Substitutions in a helical minibinder modelled against a dUTP diphosphatase

A tyrosine on a strand of the dUTP diphosphatase from Eubacteriales marked the site examined here, with an acidic loop on one side and a helical patch of hydrophobic side chains on the other. The starting design, a 64-residue minibinder, laid two helices across this surface. All structures and binding effects reported below were predicted by computation, and none was measured.

Target sequence: MITAVKFAKIKPNAIIPTKRPEDAGYDVYPCFDEDYIIIKPHTTVIIPTGIASACDTDYCFVLHERSSTGTKGMAQRCGIIDSGYRGEWGVPITNTNDVPIVICKKESITDFNDFASILLFSYGEANYILYPYEKAICQALVVPVPEVEIEEYTYEELKAIPSERGTGRLGSSGK

Starting binder sequence: GDAERLAEAVAKQIEKTLERYRNGEGVTREAAIATIRRVLEDGAEQLEIIEERERRRRGDDRDR

Structure prediction before any mutation:
Amino acid sequence: MITAVKFAKIKPNAIIPTKRPEDAGYDVYPCFDEDYIIIKPHTTVIIPTGIASACDTDYCFVLHERSSTGTKGMAQRCGIIDSGYRGEWGVPITNTNDVPIVICKKESITDFNDFASILLFSYGEANYILYPYEKAICQALVVPVPEVEIEEYTYEELKAIPSERGTGRLGSSGK
Amino acid sequence: GDAERLAEAVAKQIEKTLERYRNGEGVTREAAIATIRRVLEDGAEQLEIIEERERRRRGDDRDR
């Protein structure tokens, strides 16, 4: 019997994550009612997705940047979603730029650009980075969670366990 | 000034949002209300920044 990852929409306009066969991660999309949101420089905002999940305890989800977000200074924070978490997926993103990032719905971009140029003028020329609402803001990996036993050793006992690296940081070649 | 320009831009953006809702251009009542709330919040925040900068400029000028 094949165990499935399950998603549910909390909001009617939410998008269920999907991926192409060779992709590692499932695309995760924003889901909010506003035409836009702003992530101020060097702040973290939790982006709602309108979805919730379930999977077997043998798995979890790990959220990861996409190249389209990471290269624009949209830094993924947190992102471990336990198999038993039934709340809305929230995507914490830190803006690492010195200007705002604006996530804006495509139908509103023209109206928003005029507004934004006045709203955000205090950030100077080229005063914000636009990211389309219709684009995935992260990806989700489905990751195995093995059950293991934890044993505590003294550090001396631990060091005595054979290893090629030992305590060396610069590699096995040493001298 | 800058405060008046921002206030006018806020008002205009709210009106554009209402027009899209009234014309049935794919905007629900809930989405329109959420957008208007966002515009007001963002606009108020920027108005405070502008007014604080203007107070500092006036104070600096008088000290010289």
């Amino acid at each position: 019997m094949i165990t499935a990852v399950k998603f549910a929409k909390i909001k009617p306009n939410a998008i269920i994550p999907t991926k192409r066969p060779e992709d590692a991660g499932y695309d995760v999309y924003p889901c909010f009612d506003e035409d836009y949101i702003i992530i101020k420089p060097h702040t973290t905002v939790i982006i709602p997705t309108g979805i919730a999940s379930a999977c077997d305890t043998d798995y979890c989800f790990v959220l990861h940047e996409r190249s389209s977000t990471g290269t624009k200074g949209m830094a993924q924070r947190c992102g471990i979603i336990d198999s038993g978490y039934r709340g809305e997926w929230g995507v914490p993103i830190t803006n690492t730029n010195d200007v705002p990032i604006v996530i804006c719905k495509k139908e509103s971009i023209t109206d928003f650009n005029d507004f934004a140029s006045i709203l955000l003028f205090s950030y100077g020329e080229a005063n914000y980075i636009l990211y389309p609402y219709e684009k995935a803001i992260c990806q989700a990996l489905v990751v195995p969670v093995p059950e293991v036993e934890i044993e505590e050793y003294t550090y001396e006992e631990l060091k005595a366990i054979p290893s090629e690296r030992g305590t060396g940081r610069l590699g096995s070649s040493g001298k | 000034g800058d405060a008046e320009r921002l206030a006018e831009a806020v008002a205009k953006q709210i009106e554009k949002t209402l027009e899209r809702y009234r014309n049935g251009e794919g905007v629900t009542r809930e989405a329109a209300i959420a957008t208007i709330r966002r515009v007001l919040e963002d606009g108020a925040e920027q108005l405070e920044i502008i007014e604080e900068r203007e107070r500092r400029r006036r104070g600096d000028d008088r000290d010289r």

The binder's first helix ran along target Phe115, Ile118 and Leu119, and its Arg20 formed salt bridges with target Asp35 and Glu107. The second helix crossed the acidic loop of Asp33, Glu34 and Asp35, then passed over the tyrosine, target Tyr36, to which binder Asp42 was hydrogen bonded. Each step was compared with the parent sequence, meaning the best design up to that point.

The first step put phenylalanine in place of binder Arg5, and the model suggested that this would render the binder less potent than the parent sequence. The arginine had only grazed target Ile118, whereas the phenylalanine packed against it. An aromatic ring ordinarily suits such a hydrophobic neighbour, so the contacts did not explain the loss. Arg5 was retained.

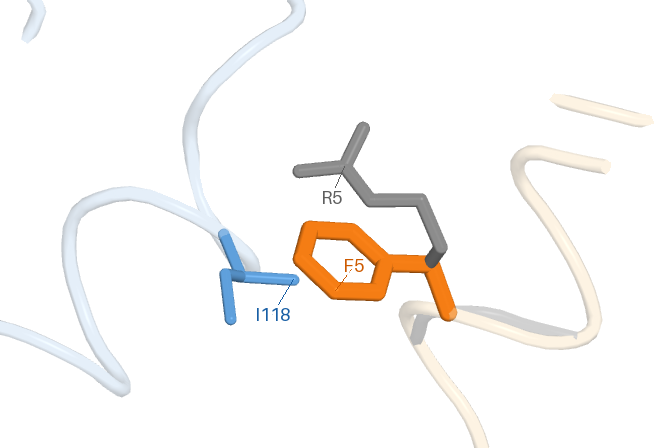
Phenylalanine in place of binder Arg5 near target Ile118, with the old side chain in gray, the new one in orange and target residues in blue. The close-ups each come from a single predicted structure, whose polar contacts are dashed; the discussion ignores those that don't recur across predictions.

Introduced into the parent sequence, lysine in place of binder Arg38 produced a predicted gain in binding. The arginine, on the second helix, had formed a salt bridge with target Glu34 and rested on Tyr36. The lysine packed against both without the salt bridge, and binder Thr35 gained a hydrogen bond to the side chain of target Asp35. The slimmer lysine may have let the helix settle more favorably on the loop while preserving a positive charge beside it. Lys38 was carried forward.

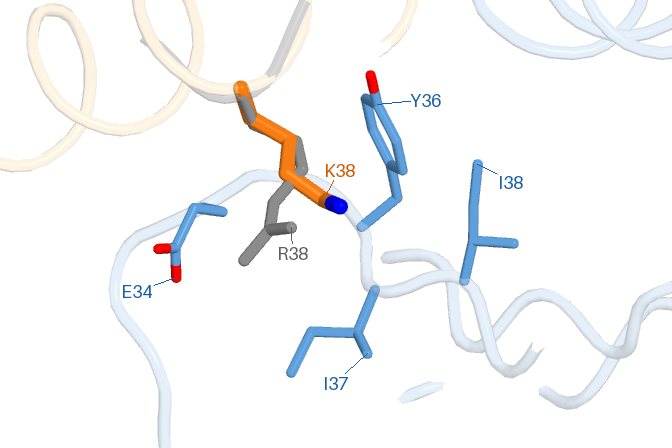
Lysine in place of binder Arg38, with target Glu34, Tyr36, Ile37 and Ile38.

With lysine in place of binder Arg5 and isoleucine in place of Arg20, predicted affinity was greatly diminished, and the model found no reliable binding arrangement. In the parent, Arg5 had lain against target Ile118, while Arg20 had made a salt bridge with target Asp35 and a hydrogen bond to Ser108. Isoleucine could supply neither polar interaction, which made it the likelier cause, although the two substitutions were not separated. Neither was kept.

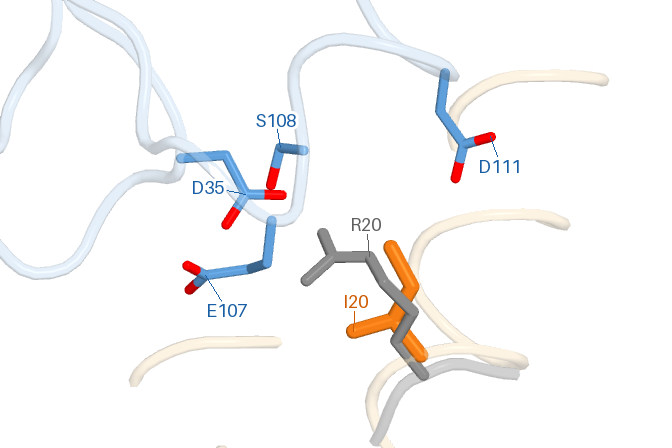
Isoleucine in place of binder Arg20, laid onto the parent's pose, with target Asp35, Glu107, Ser108 and Asp111.

Engineering valine in place of binder Ala34 gave the target what was expected to be a looser partner. Both side chains sat against target Asp33 and Glu34, so the larger one reached nothing new, and a salt bridge that the parent made between binder Lys16 and target Asp111 disappeared. A branched, nonpolar group may have fitted poorly against the acidic loop, and valine also favors a helix less than alanine does. Ala34 stayed.

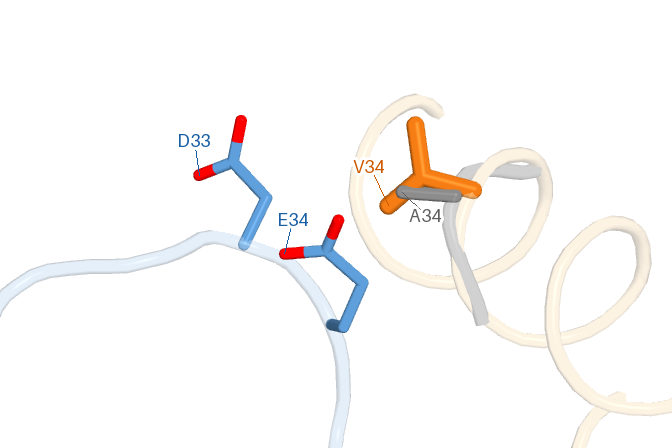
Valine in place of binder Ala34, with target Asp33 and Glu34.

Lysine in place of binder Ala34, together with isoleucine in place of Lys38, sharply lowered computed binding. The complex could not be modelled with confidence, leaving no new contacts to interpret. The pair put a long side chain where alanine had nestled against the loop, and removed the flexible, positive one that had lain along target Glu34 and Tyr36. Either change could have been responsible, and both were discarded.

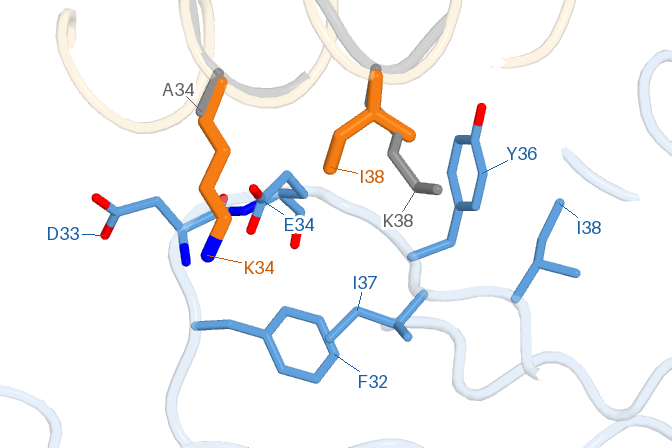
Lysine in place of binder Ala34 and isoleucine in place of Lys38, laid onto the parent's pose, with target Asp33, Glu34 and Tyr36 among the residues drawn.

A variant with isoleucine in place of binder Arg20 and valine in place of Ala34 was predicted to come out far behind the parent sequence. Its position on the target was again uncertain. Valine alone had caused a more moderate loss, so the further decline pointed to position 20, where isoleucine would leave target Asp35 and Ser108 without their arginine partner. The parent was unchanged.

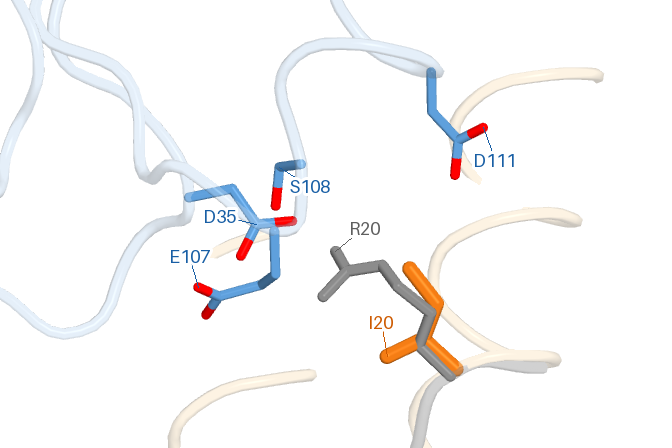
Isoleucine in place of binder Arg20, superimposed on the parent's pose, with target Asp35, Glu107, Ser108 and Asp111.

Arginine in place of binder Thr35 appeared in the model to make the binder much less potent. The threonine had hydrogen bonded to both the backbone and the side chain of target Asp35. The arginine instead bonded to the backbone of Asp33 and formed salt bridges with Asp35 and Glu107, but came close to the like charge of target Lys105. Although binder Leu6 gained contact with target Ile118, binder Arg20 lost its bridge to Asp35 and Val39 lost contact with target Tyr36. The new arginine seemed to compete with an existing one and disturb a close fit, so Thr35 was kept.

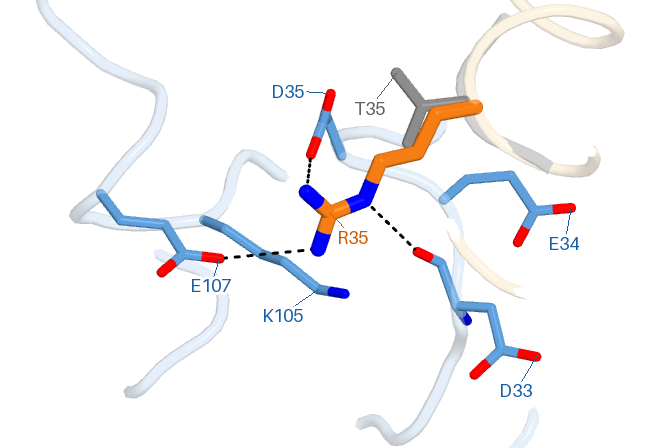
Arginine in place of binder Thr35, with target Asp33, Glu34, Asp35, Lys105 and Glu107.

The next step introduced isoleucine in place of binder Val10 and tyrosine in place of Gln13, producing a computed gain in binding. Position 10 only brushed target Phe115 with either side chain. At position 13, glutamine had packed against Phe115 alone, whereas tyrosine lay against target Asp35, Asp111, Phe112 and Phe115 and hydrogen bonded to Asp35. Binder Leu6 also gained contact with target Ile118, while Lys16 lost its salt bridge to target Asp111. A ring with a polar tip plausibly suited this boundary between aromatic and acidic residues, though the step did not divide the credit between the substitutions. Both entered the parent sequence alongside Lys38.

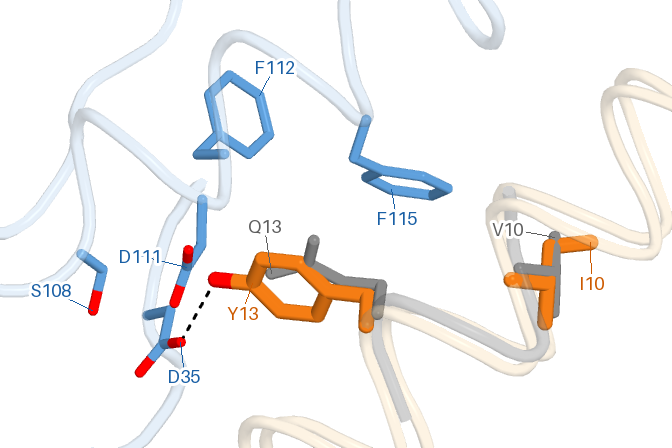
Tyrosine in place of binder Gln13 and isoleucine in place of Val10, with target Asp35, Ser108, Asp111, Phe112 and Phe115.

With histidine in place of binder Tyr13, modelled affinity was diminished relative to the new parent. The smaller ring still touched target Phe112 and Phe115 but gave up the hydrogen bond to Asp35 and the packing against Asp35 and Asp111. The salt bridge from binder Lys16 to target Asp111 returned without making up the deficit. This suggested that the reach of tyrosine mattered as well as its aromatic character, and Tyr13 was retained.

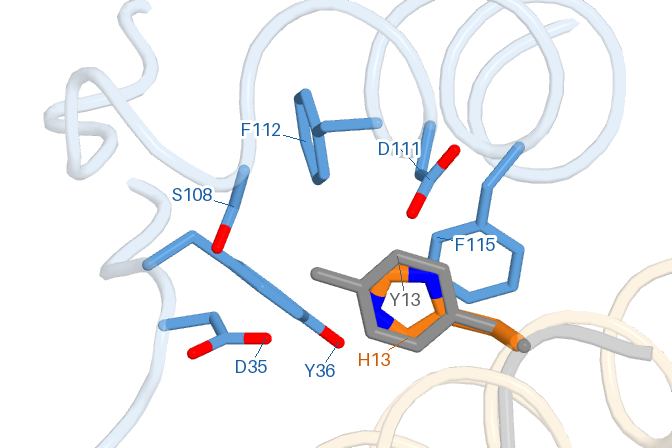
Histidine in place of binder Tyr13, with target Asp35, Asp111, Phe112 and Phe115 among the residues drawn.

Given lysine in place of binder Glu30, the target was expected to find the binder an essentially unchanged partner. The glutamate had scarcely reached target Asp33, whereas the lysine packed against it and formed a salt bridge. Binder Ala31, however, lost its contact with the same aspartate. That exchange, or the modest value of an ion pair at a probably solvent-exposed edge, may have accounted for the tie. The substitution was not adopted.

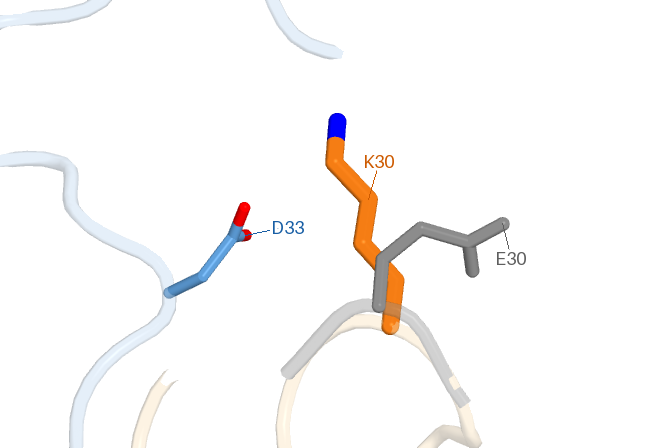
Lysine in place of binder Glu30, with target Asp33.

Lysine in place of both binder Arg20 and Glu30 kept predicted binding about steady. Lys30 again paired with target Asp33 at the expense of the Ala31 contact. Arg20, which in this parent bridged target Asp35 and Asp111, gave way to a lysine that bridged only Asp111. Since Lys30 alone had been neutral, position 20 appeared to tolerate another long, positive side chain, in contrast to the isoleucine variants. The parent was retained.

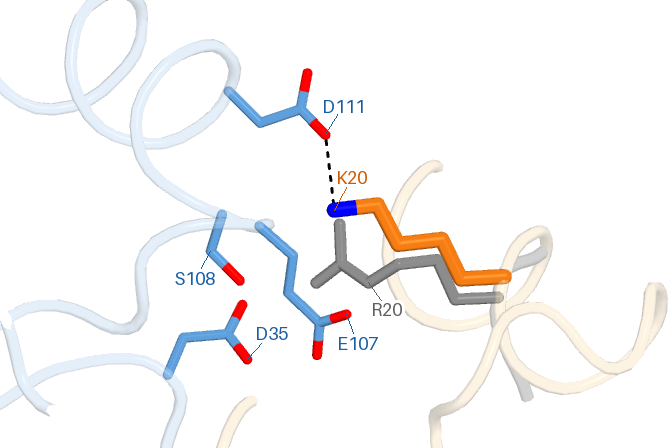
Lysine in place of binder Arg20, with target Asp35, Glu107, Ser108 and Asp111.

Glutamate in place of binder Asp42 was computed to finish far behind the parent sequence. The aspartate had hydrogen bonded to target Tyr36 and packed against both Tyr36 and Leu119, while the glutamate kept only the Leu119 contact. Because the charge was the same, the loss probably reflected geometry, with one extra methylene carrying the carboxylate out of register with the tyrosine. Asp42 stayed.

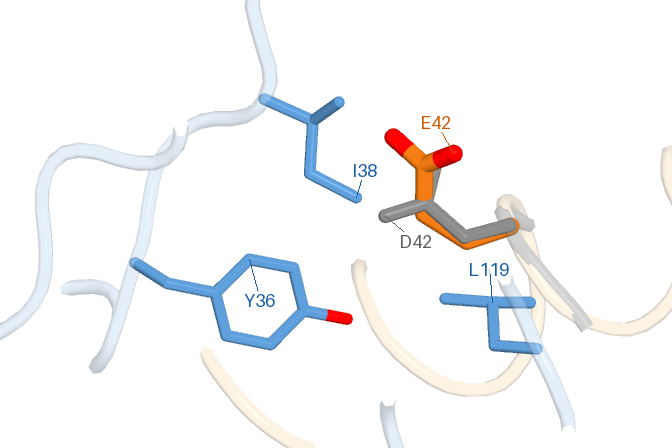
Glutamate in place of binder Asp42, with target Tyr36, Ile38 and Leu119.

Aspartate in place of binder Lys38, combined with glutamate in place of Gln46, was predicted to render the binder far less potent. Asp38 still lay against target Glu34 and Tyr36 but now set a negative charge beside Glu34. Glu46 touched target Leu119 as the glutamine had, bringing a charge to a hydrophobic neighbour. Repulsion at position 38 was the more evident explanation, but neither substitution was examined alone, and both were dropped.

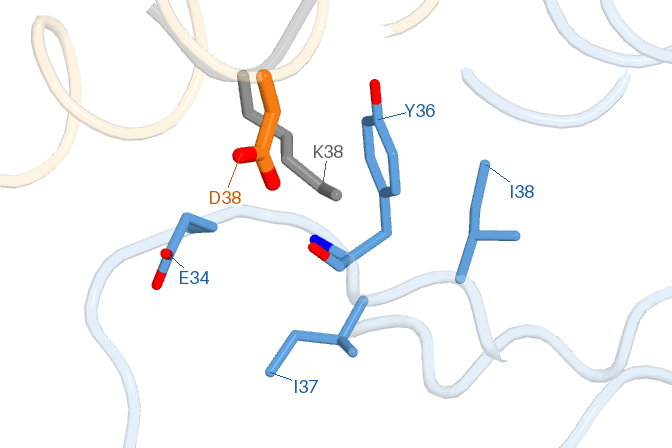
Aspartate in place of binder Lys38, with target Glu34, Tyr36, Ile37 and Ile38.

Introduced together, arginine in place of binder Tyr13 and leucine in place of Gly43 produced a large loss in modelled binding, with no dependable placement of the binder. The first removed the ring that had spanned target Asp35, Phe112 and Phe115. The second added bulk where glycine had just skirted target Leu119. Lost aromatic packing, crowding or both could have contributed, and the pair was set aside.

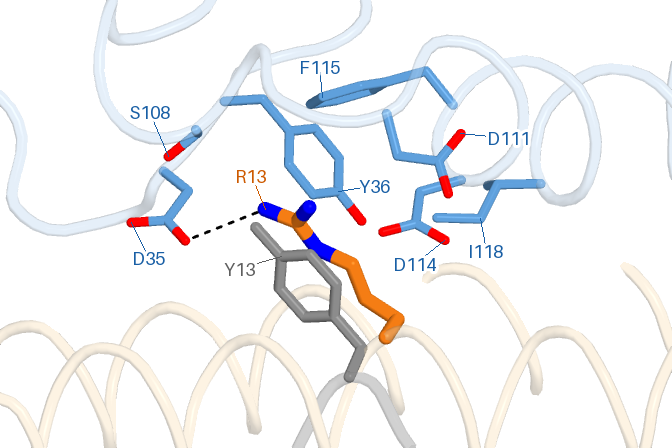
Arginine in place of binder Tyr13, laid onto the parent's pose, with target Asp35, Tyr36, Asp111 and Phe115 among the residues drawn.

With leucine in place of binder Tyr13, predicted affinity was lower than that of the parent. Leucine packed against target Asp111 and Phe115 but reached neither Phe112 nor Asp35, and it could not form the hydrogen bond. Like histidine, it seemed to cover only part of the surface that tyrosine did. Both variants still carried Ile10, which supported a contribution from Tyr13 itself, and the tyrosine remained.

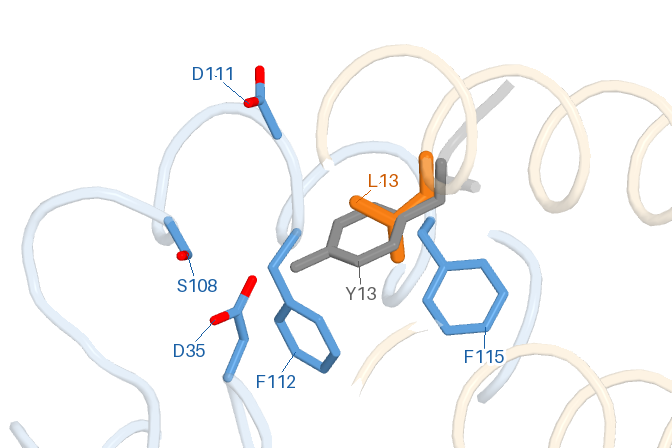
Leucine in place of binder Tyr13, with target Asp35, Ser108, Asp111, Phe112 and Phe115.

Engineering arginine in place of both binder Lys16 and Lys38 was expected to leave the target with about as tight a partner as before. Each arginine kept the packing of the lysine it replaced and added a salt bridge, Arg16 to target Asp111 and Arg38 to target Glu34. Since lysine had earlier been favored at position 38, opposing effects may have cancelled, or that preference may have faded in the newer background. Both lysines were kept.

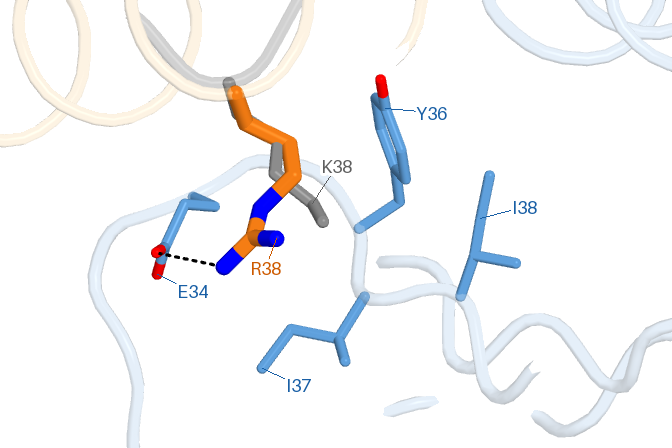
Arginine in place of binder Lys38, with target Glu34, Tyr36, Ile37 and Ile38.

The best design overall carried isoleucine in place of Val10, tyrosine in place of Gln13 and lysine in place of Arg38. It was predicted to bind better than the starting design, and its interface was modelled with confidence.

Final binder sequence: GDAERLAEAIAKYIEKTLERYRNGEGVTREAAIATIRKVLEDGAEQLEIIEERERRRRGDDRDR

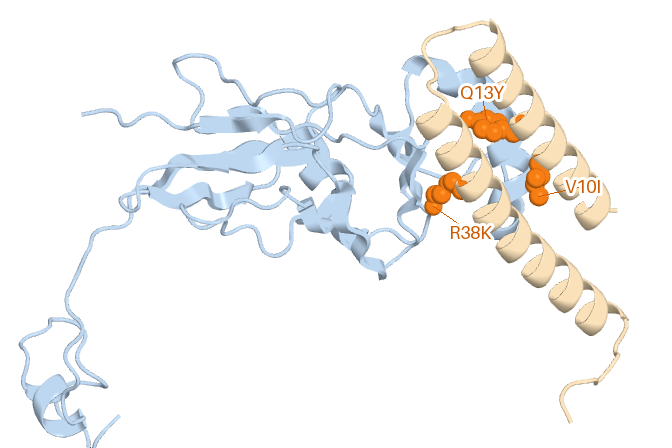
The whole final complex, with the target in pale blue, the binder in pale orange and the side chains that differ from the start as orange spheres.

Taken together, the predictions favored a binder that covered the target's hydrophobic patch while making precisely placed polar contacts with Asp35 and Tyr36. On the first helix, they favored tyrosine at position 13, spanning target Phe112, Phe115 and Asp35, and a long positive side chain at position 20. On the second, they favored a small alanine at 34, threonine at 35 to hydrogen bond with target Asp35, a positive residue at 38 (lysine in the one direct comparison) and aspartate at 42 against target Tyr36. Binder Leu6, Ala9, Val39 and Gln46 supplied further packing, and Glu45 paired with target Lys40, though none of these was varied alone.

The predictions disfavored phenylalanine at binder position 5, shorter replacements for Tyr13, valine at 34, arginine at 35 and a longer acid at 42. Variants that removed the positive charge at 20 or 38 also fared badly, always in combination with another substitution. Additional salt bridges to target Asp33, Glu34 or Asp111 brought no net predicted benefit, so side-chain length and fit appeared to matter more on this acidic surface than the accumulation of ion pairs.